Mutating a nanobody against TusB

A tyrosine on a beta strand is the most distinctive residue of this site on TusB, a small sulfur-relay protein from Gammaproteobacteria. The site also includes a histidine, several loops and a helical stretch bearing leucines and glutamates.

The target sequence: MTLHLVTASPFSSPALEQCLAQLGDKDGILLLEDGVYALNAPSWQRRLNALNQPVYVLQSDCLARGMGESPALFHSVDMASVVELTLEYNNSLTWT

The starting nanobody: QVQLQESGGGLVQAGDSLRLSCAASGRSFSIYGMGWFRQAPGKEREFVAASLSGTYYADSVKGRFTISRNNAKNTVYLQMNSLKPEDTAVYYCVADPRVPNRRVRPKENYDYWGQGTQVTVSS

Modelled complex:
């Protein structure tokens, strides 16, 4: 059970695409830093919403980028919740 | 381990309201998908409501039941209005950190279940 940390924008990096290629059935995805820009692409929103795995978004990184309210379709988490996520998964991988 | 305890069940008349509560313990469950299932006598457990990234309801309860949560208290609520005799069931609280953001999962996918609370609606 792996928590996948995606830190790079899909507009400039294959990080999210590569993450999806390695995504296991019991894994989770956390979008943070520039990775939150995936939410600006309707095609990426549809792909992420189709997943059987949960997708989390770090709320402070959205606000820092002027994105306002995240779509209600994803778990918006604060840093305290990110700590709880790391306890729920066996390990993590970071995609840049 | 997450432990779930339901409360607020009881015997009421048709048309009445009840509010069920489910307290979680063991750790913070702010990242958990939470929900309610029910089991009427002689029937299988069926989905009632879920609080994931949004709220989801069975067609039979839409407009009458409202799920809400208080992550600071590790508590989820089910407000049940306009109760009908067909709502009579044992109501179970459920939790899973791996439930998809936007999709209710079958009962087999929830790892944590409460003990249940009886709701009886007389005509």
């Amino acid at each position: 059970m792996t928590l996948h940390l995606v830190t790079a924008s899909p507009f400039s990096s294959p990080a999210l695409e590569q993450c999806l290629a390695q995504l296991g059935d019991k894994d989770g995805i956390l979008l943070l830093e520039d990775g939150v820009y995936a939410l600006n692409a309707p095609s990426w929103q549809r792909r992420l919403n189709a997943l059987n795995q949960p997708v989390y978004v770090l709320q402070s990184d959205c606000l820092a980028r002027g994105m306002g309210e995240s779509p209600a379709l994803f778990h918006s988490v604060d840093m305290a919740s990110v700590v709880e996520l790391t306890l729920e998964y066996n390990n993590s991988l970071t995609w840049t | 381990q997450v432990q779930l305890q339901e409360s607020g069940g009881g015997l009421v008349q048709a048309g009445d309201s009840l509010r069920l509560s489910c307290a979680a313990s063991g750790r913070s469950f702010s990242i958990y998908g939470m929900g309610w299932f029910r089991q009427a006598p002689g029937k299988e457990r069926e989905f009632v409501a879920a609080s994931l990234s949004g709220t989801y309801y069975a067609d039979s309860v839409k407009g009458r039941f409202t799920i809400s949560r208080n992550n600071a208290k590790n508590t989820v609520y089910l407000q049940m209005n306009s109760l009908k005799p067909e709502d009579t069931a044992v109501y179970y609280c459920v939790a899973d950190p791996r439930v998809p953001n936007r999709r209710v999962r079958p009962k087999e996918n929830y790892d944590y279940w409460g003990q249940g609370t009886q709701v009886t609606v007389s005509s």

All structures and outcomes here came from computer predictions, and real binding could differ. Residues are numbered sequentially along each chain, without an antibody numbering scheme. Each candidate was compared with the best design so far, initially the starting nanobody, which the model could not place reliably on the target.

The first candidate carried R to K at position 27 and I to L at position 31 in CDR1, with R to F at position 102 in CDR3. It ranked worse. The CDR1 mutations were conservative, while the third traded charge for an aromatic ring, but no dependable pose emerged to explain the result.

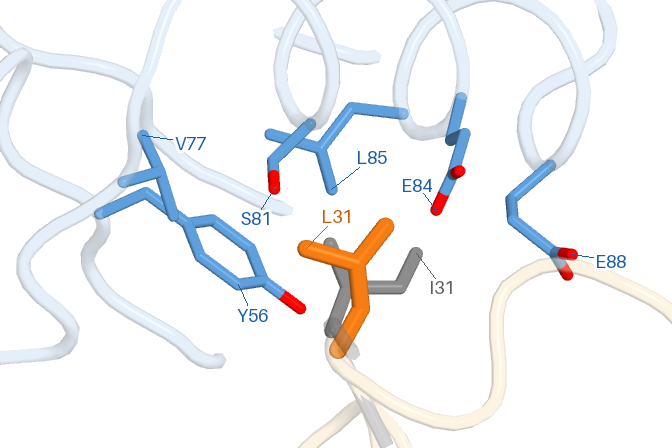
I to L at position 31 near target Y56, L85 and E88, with the old side chain gray, the new one orange and target residues blue. In every panel, a dashed line is a polar contact in that particular model; the discussion ignores those that don't recur across predictions.

Next came Y to K at position 32, R to L at position 98 and N to W at position 101, for a predicted loss. A positive charge moved from CDR3 to CDR1 and CDR3 became more hydrophobic, yet the binder's position stayed uncertain.

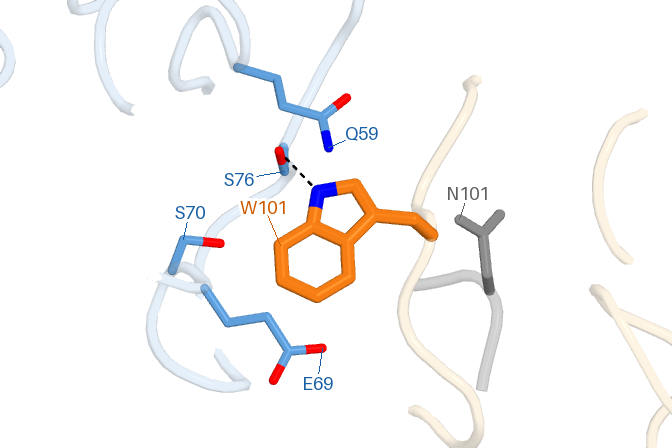
N to W at position 101 near target Q59, E69 and S76, with the old binder laid onto the new pose.

Combining S to A at position 53 in CDR2, R to P at position 98 and R to A at position 105 was expected to reduce affinity. CDR3 gave up two positive charges and acquired a backbone-restricting proline, though no reliable contacts showed which mattered.

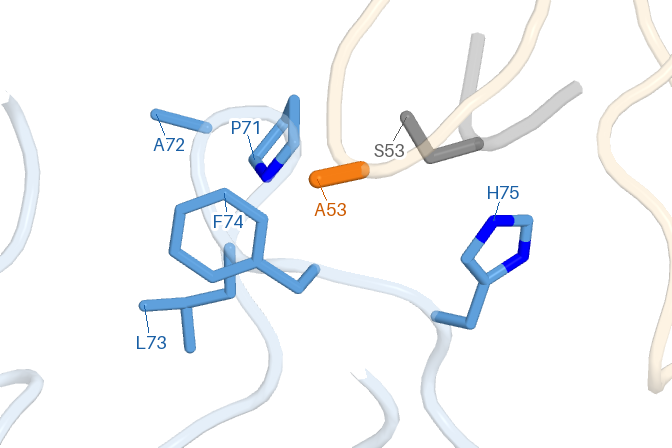
S to A at position 53 beside target A72, L73 and H75.

With I to R at position 31, N to W at position 101 and R to K at position 102, the nanobody was predicted to bind more weakly. Added charge in CDR1 and bulk in CDR3 still left it without a clear placement.

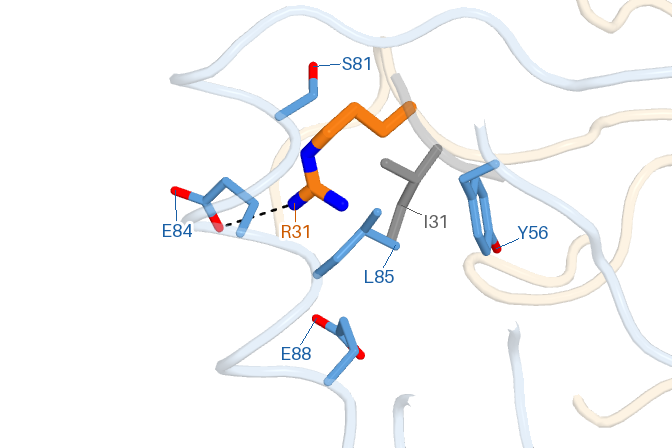
I to R at position 31 near target Y56, E84 and E88.

Another candidate combined Y to D at position 32, N to G at position 101 and R to Q at position 102, and ranked worse. This less positive, more flexible binder also had no trustworthy contacts to interpret. The starting sequence remained the best design so far.

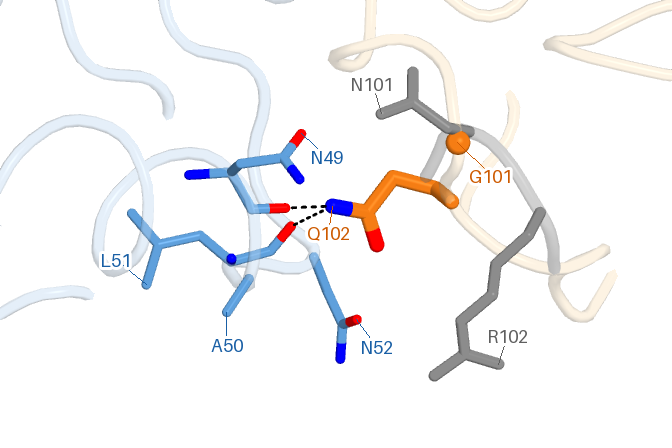
N to G at position 101 and R to Q at position 102 near target N49 to N52, with the old binder laid onto the new pose.

Three CDR3 mutations, P to L at position 100, N to D at position 109 and D to N at position 111, were expected to enhance affinity. A defined pose appeared, with binder L100 lying against target Y56 and H75, while the other two made no lasting contact. Leucine suits the faces of such rings and frees the backbone from proline's constraint, so it plausibly helped, although it was not tested alone. All three were carried forward.

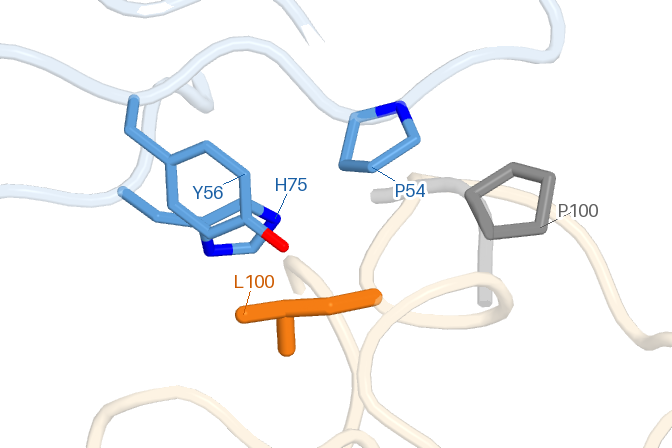
P to L at position 100 against target P54, Y56 and H75, with the old binder laid onto the new pose.

On that background, I to V at position 31, R to P at position 102 and R to I at position 105 gave a predicted loss. The pose became uncertain again. Binder I31 had rested on target S81, E84 and L85, whereas the arginines had only grazed the target. Valine may have been too short, or proline may have distorted CDR3.

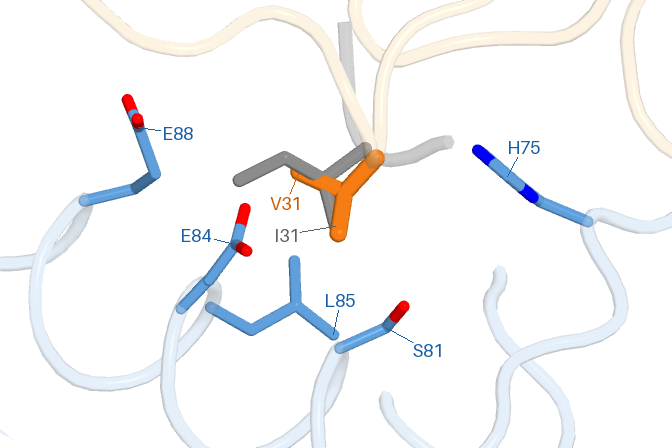
I to V at position 31 near target S81, E84 and L85.

The candidate with L to G at position 52, V to L at position 99 and K to R at position 107 ranked far better. Binder R107 formed a salt bridge with target D25, where lysine had held no steady contact, perhaps because arginine reaches farther and pairs well with a carboxylate. Positions 52 and 99 had no persistent contact before or after, but may have reshaped their loops.

Elsewhere, binder I31 gained packing on target Y56 and E88 and a backbone hydrogen bond to Y56. Binder P97 lost its backbone bond to Y56 and its packing on E88, and binder Q1 lost a backbone bond to E88. The gain belonged to the whole set, and this became the best design so far.

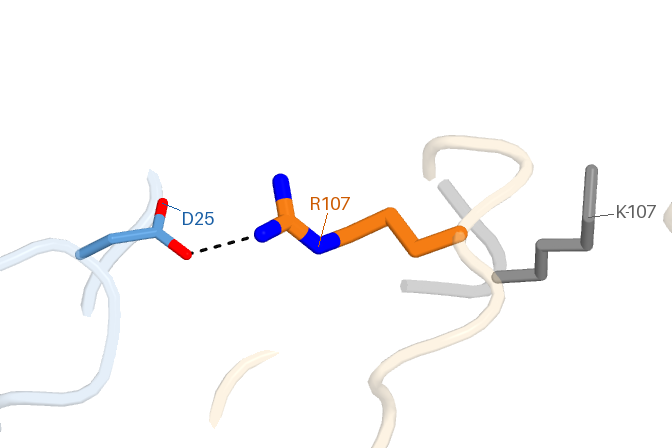
K to R at position 107 beside target D25, with the old binder laid onto the new pose.

Introducing I to G at position 31, P to S at position 97 and L to I at position 100 brought a large predicted loss. No reliable pose survived. Glycine removed the side chain that had covered target Y56 and the nearby helix, and serine replaced a rigid ring that had rested on target P54. Less nonpolar contact and looser loops were a likely cause.

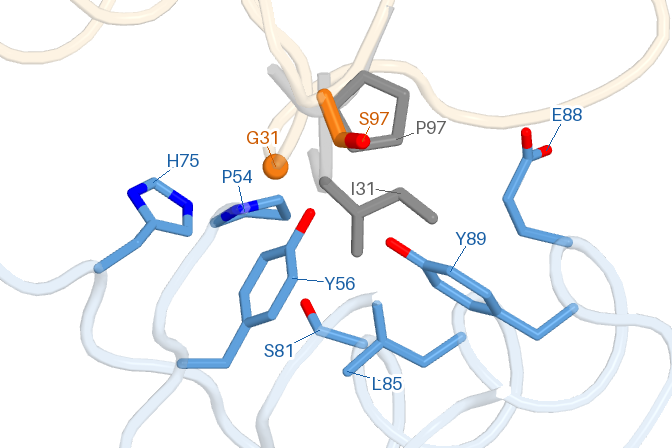
I to G at position 31 and P to S at position 97 near target P54, Y56 and L85, with the variant laid onto the earlier design's pose.

A candidate bearing R to W at position 98, R to Y at position 107 and N to W at position 111 was predicted to bind much more weakly. Both arginines had formed salt bridges with target D25. Now binder W98 lay on target N52, and binder Y107 had no stable partner. Binder W111 touched target M1, E88 and Y89, replacing a hydrogen bond to E88, while binder N101 lost bonds to the backbone of target L51 and N52. The new aromatic contacts apparently could not repay the polar ones.

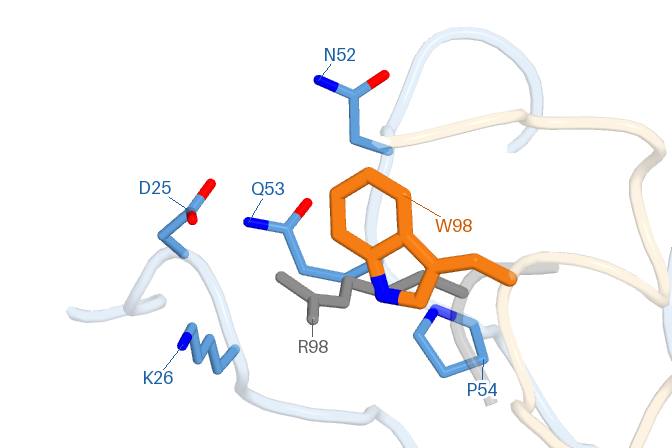
R to W at position 98 near target D25, K26 and N52.

Together, L to Q at position 100, R to I at position 107 and Y to F at position 112 were predicted to destabilize the complex greatly. The model could no longer place the binder. Glutamine put a polar group where leucine had met target Y56 and H75, isoleucine could not pair with target D25, and phenylalanine lacked the hydroxyl for bonding to target E88. Any of these could have contributed.

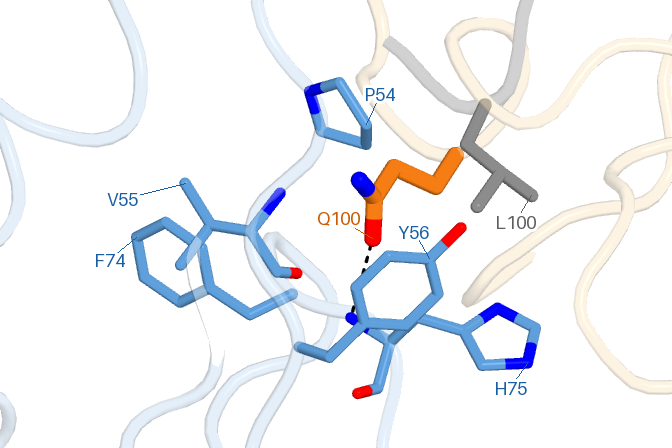
L to Q at position 100 near target P54, Y56 and H75.

The set of L to I at position 100, R to K at position 103 and D to S at position 109 ranked far worse. Binder I100 still met target Y56 and H75, and binder K103 still met target A50. However, serine lost the packing and backbone hydrogen bond that binder D109 had made with target K26, and the salt bridge from binder R107 to target D25 disappeared. Despite sitting near the like-charged D25, the aspartate may have helped hold this stretch of CDR3 in place.

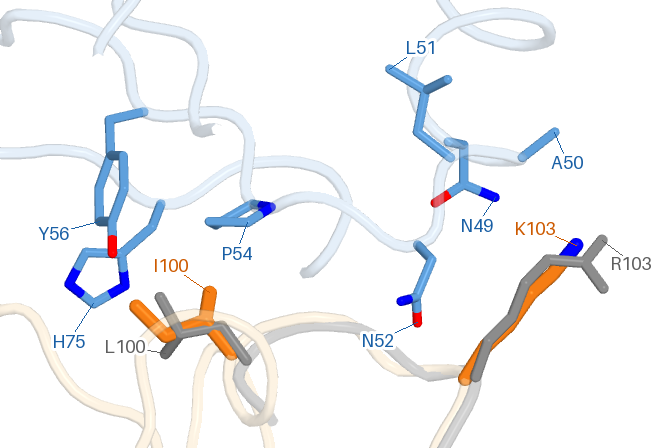
R to K at position 103 and L to I at position 100 near target A50, Y56 and H75.

A large predicted loss followed P to L at position 97, R to E at position 103 and R to N at position 105. The pose shifted. Binder L97 met target E88 and Y89 instead of P54, binder E103 left target A50 for a backbone bond to N52, and position 105 lost its faint contacts. CDR3 gained other contacts, but in CDR1, R27 lost its salt bridge to target E88 and S30 its bond to target S81. The CDR3 mutations seemed to have loosened CDR1's hold on the helix.

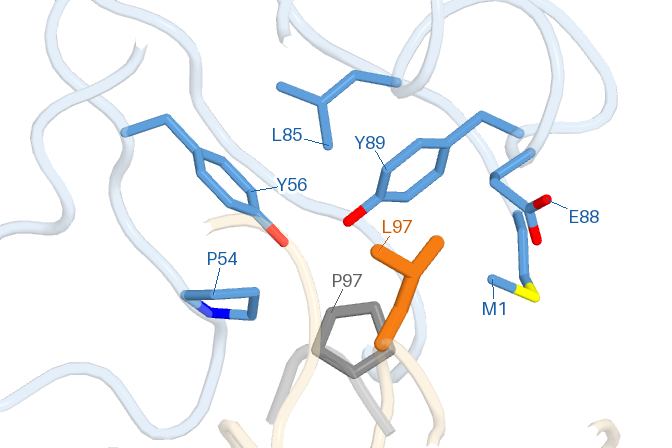
P to L at position 97 among target P54, E88 and Y89.

Mutating R to Y at position 27, N to P at position 101 and D to Y at position 109 was expected to reduce affinity sharply. The placement became unreliable. Tyrosine could not reproduce binder R27's salt bridge to target E88, and proline could not donate hydrogen bonds to the backbone of target L51, N52 and Q53, which binder N101 had engaged. A neutral ring also replaced the aspartate beside target K26.

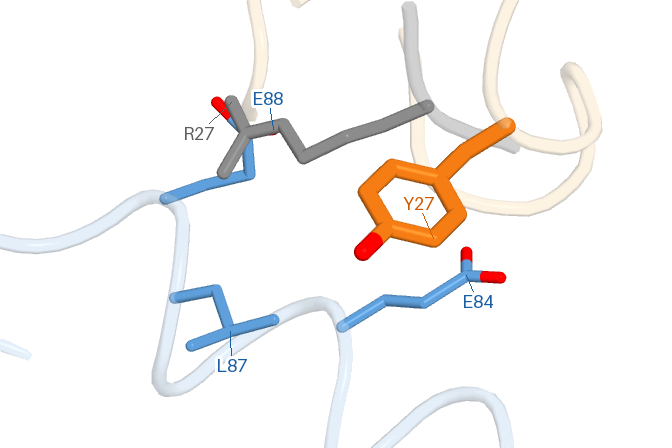
R to Y at position 27 near target E84, L87 and E88.

With L to P at position 100, R to D at position 107 and D to N at position 109, the candidate ranked far worse. It had no dependable pose. Two mutations restored starting residues, removing the leucine from target Y56 and H75 and the negative charge beside target K26. The aspartate at position 107 would probably repel target D25.

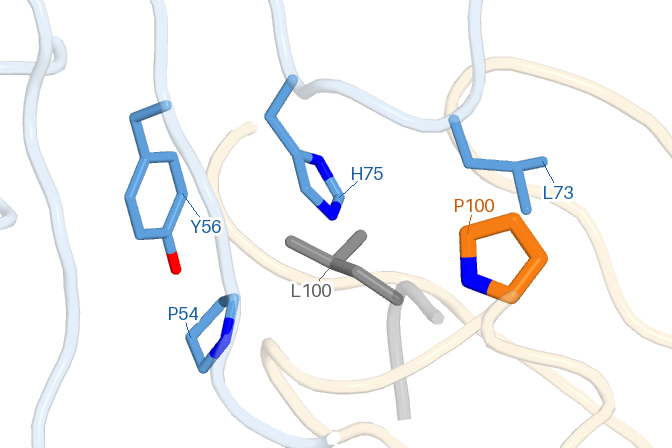
L to P at position 100 near target P54, Y56 and H75.

The combination of P to F at position 97, L to I at position 100 and N to K at position 101 was predicted to bind far more weakly. Binder F97 left target P54 for M1, E88 and Y89, while binder I100 kept the ring contacts and added P54. Binder K101 bonded to the backbone of target L48 instead of L51 to Q53. Binder I31 lost its packing on target Y56, and binder R98 its salt bridge to target D25, suggesting that the larger residues disturbed their neighbors.

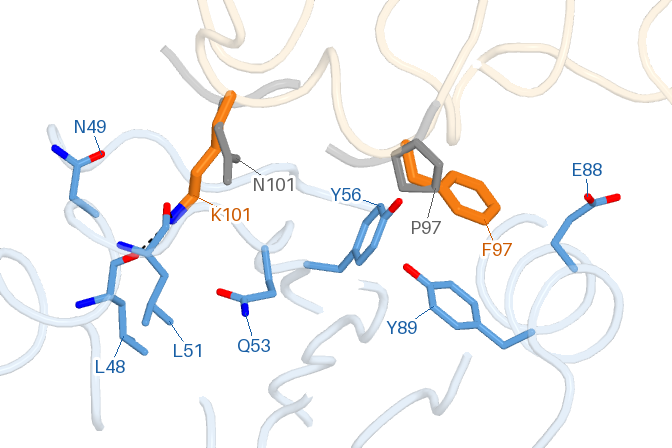
N to K at position 101 and P to F at position 97 near target L48, Q53 and Y89.

Predicted affinity was essentially unchanged by S to A at position 30, S to R at position 53 and R to S at position 102. Alanine kept the backbone bond to target H75 but lost the hydrogen bond to target S81, and position 102 lost contact with target L73. Binder R53, whose predecessor had only brushed target A72, bonded to target N49 and the L73 backbone and rested on L73 and F74. Gains and losses may have cancelled, and the mutations were not kept.

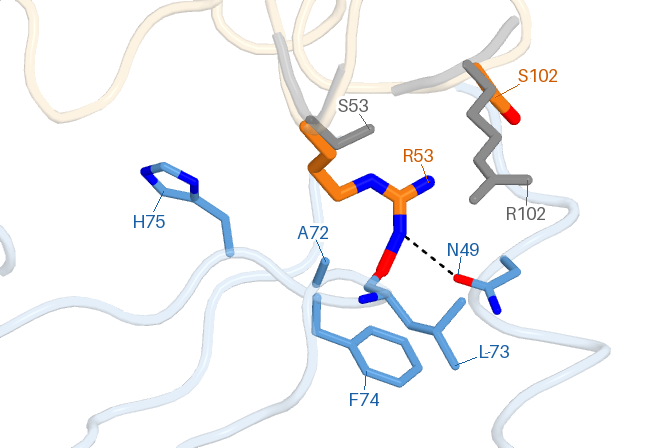
S to R at position 53 and R to S at position 102 near target N49, L73 and F74.

Finally, S to D at position 28, S to N at position 53 and Y to R at position 112 produced a large predicted loss. The pose was again uncertain. Binder S28 had sat against target E84, so aspartate there probably brought repulsion. Arginine might have paired with target E88, but it removed the tyrosine that had both covered and hydrogen-bonded to that residue.

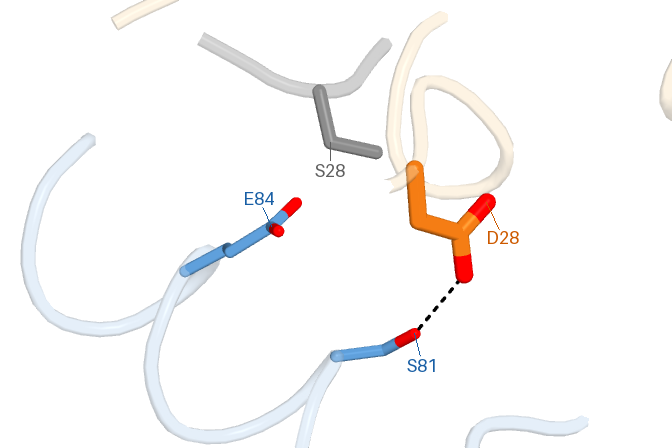
S to D at position 28 beside target S81 and E84.

The best design overall was the one that added G52, L99 and R107 to L100, D109 and N111. It ranked far better than the start, with a modelled interface of moderate confidence.

Its sequence: QVQLQESGGGLVQAGDSLRLSCAASGRSFSIYGMGWFRQAPGKEREFVAASGSGTYYADSVKGRFTISRNNAKNTVYLQMNSLKPEDTAVYYCVADPRLLNRRVRPREDYNYWGQGTQVTVSS

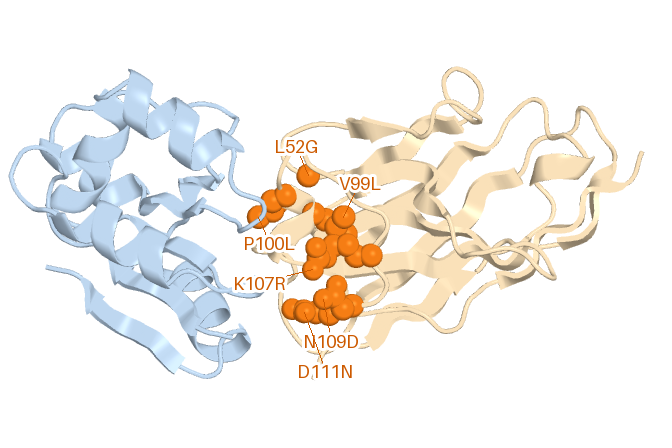
The final complex, with the target pale blue, the binder pale orange and side chains that differ from the start as orange spheres.

Mutations always came in groups, so preferences at single positions remain inferences. The predictions favored aliphatic side chains around target Y56, with binder I31 also covering the helix at L85 and binder L100 also covering H75. They favored polar partners for target E88, supplied by binder R27, Y32, N111 and Y112, and arginines at binder positions 98 and 107 for target D25. Binder D109 suited target K26, a compact P97 suited target P54, and the short, polar N101 suited the backbone of target L51 to Q53.

Binder positions 30, 53 and 102 tolerated one joint change. The predictions argued against shrinking binder I31, enlarging binder P97, placing acidic residues against target D25 or E84, and trading salt bridges and hydrogen bonds for aromatic bulk.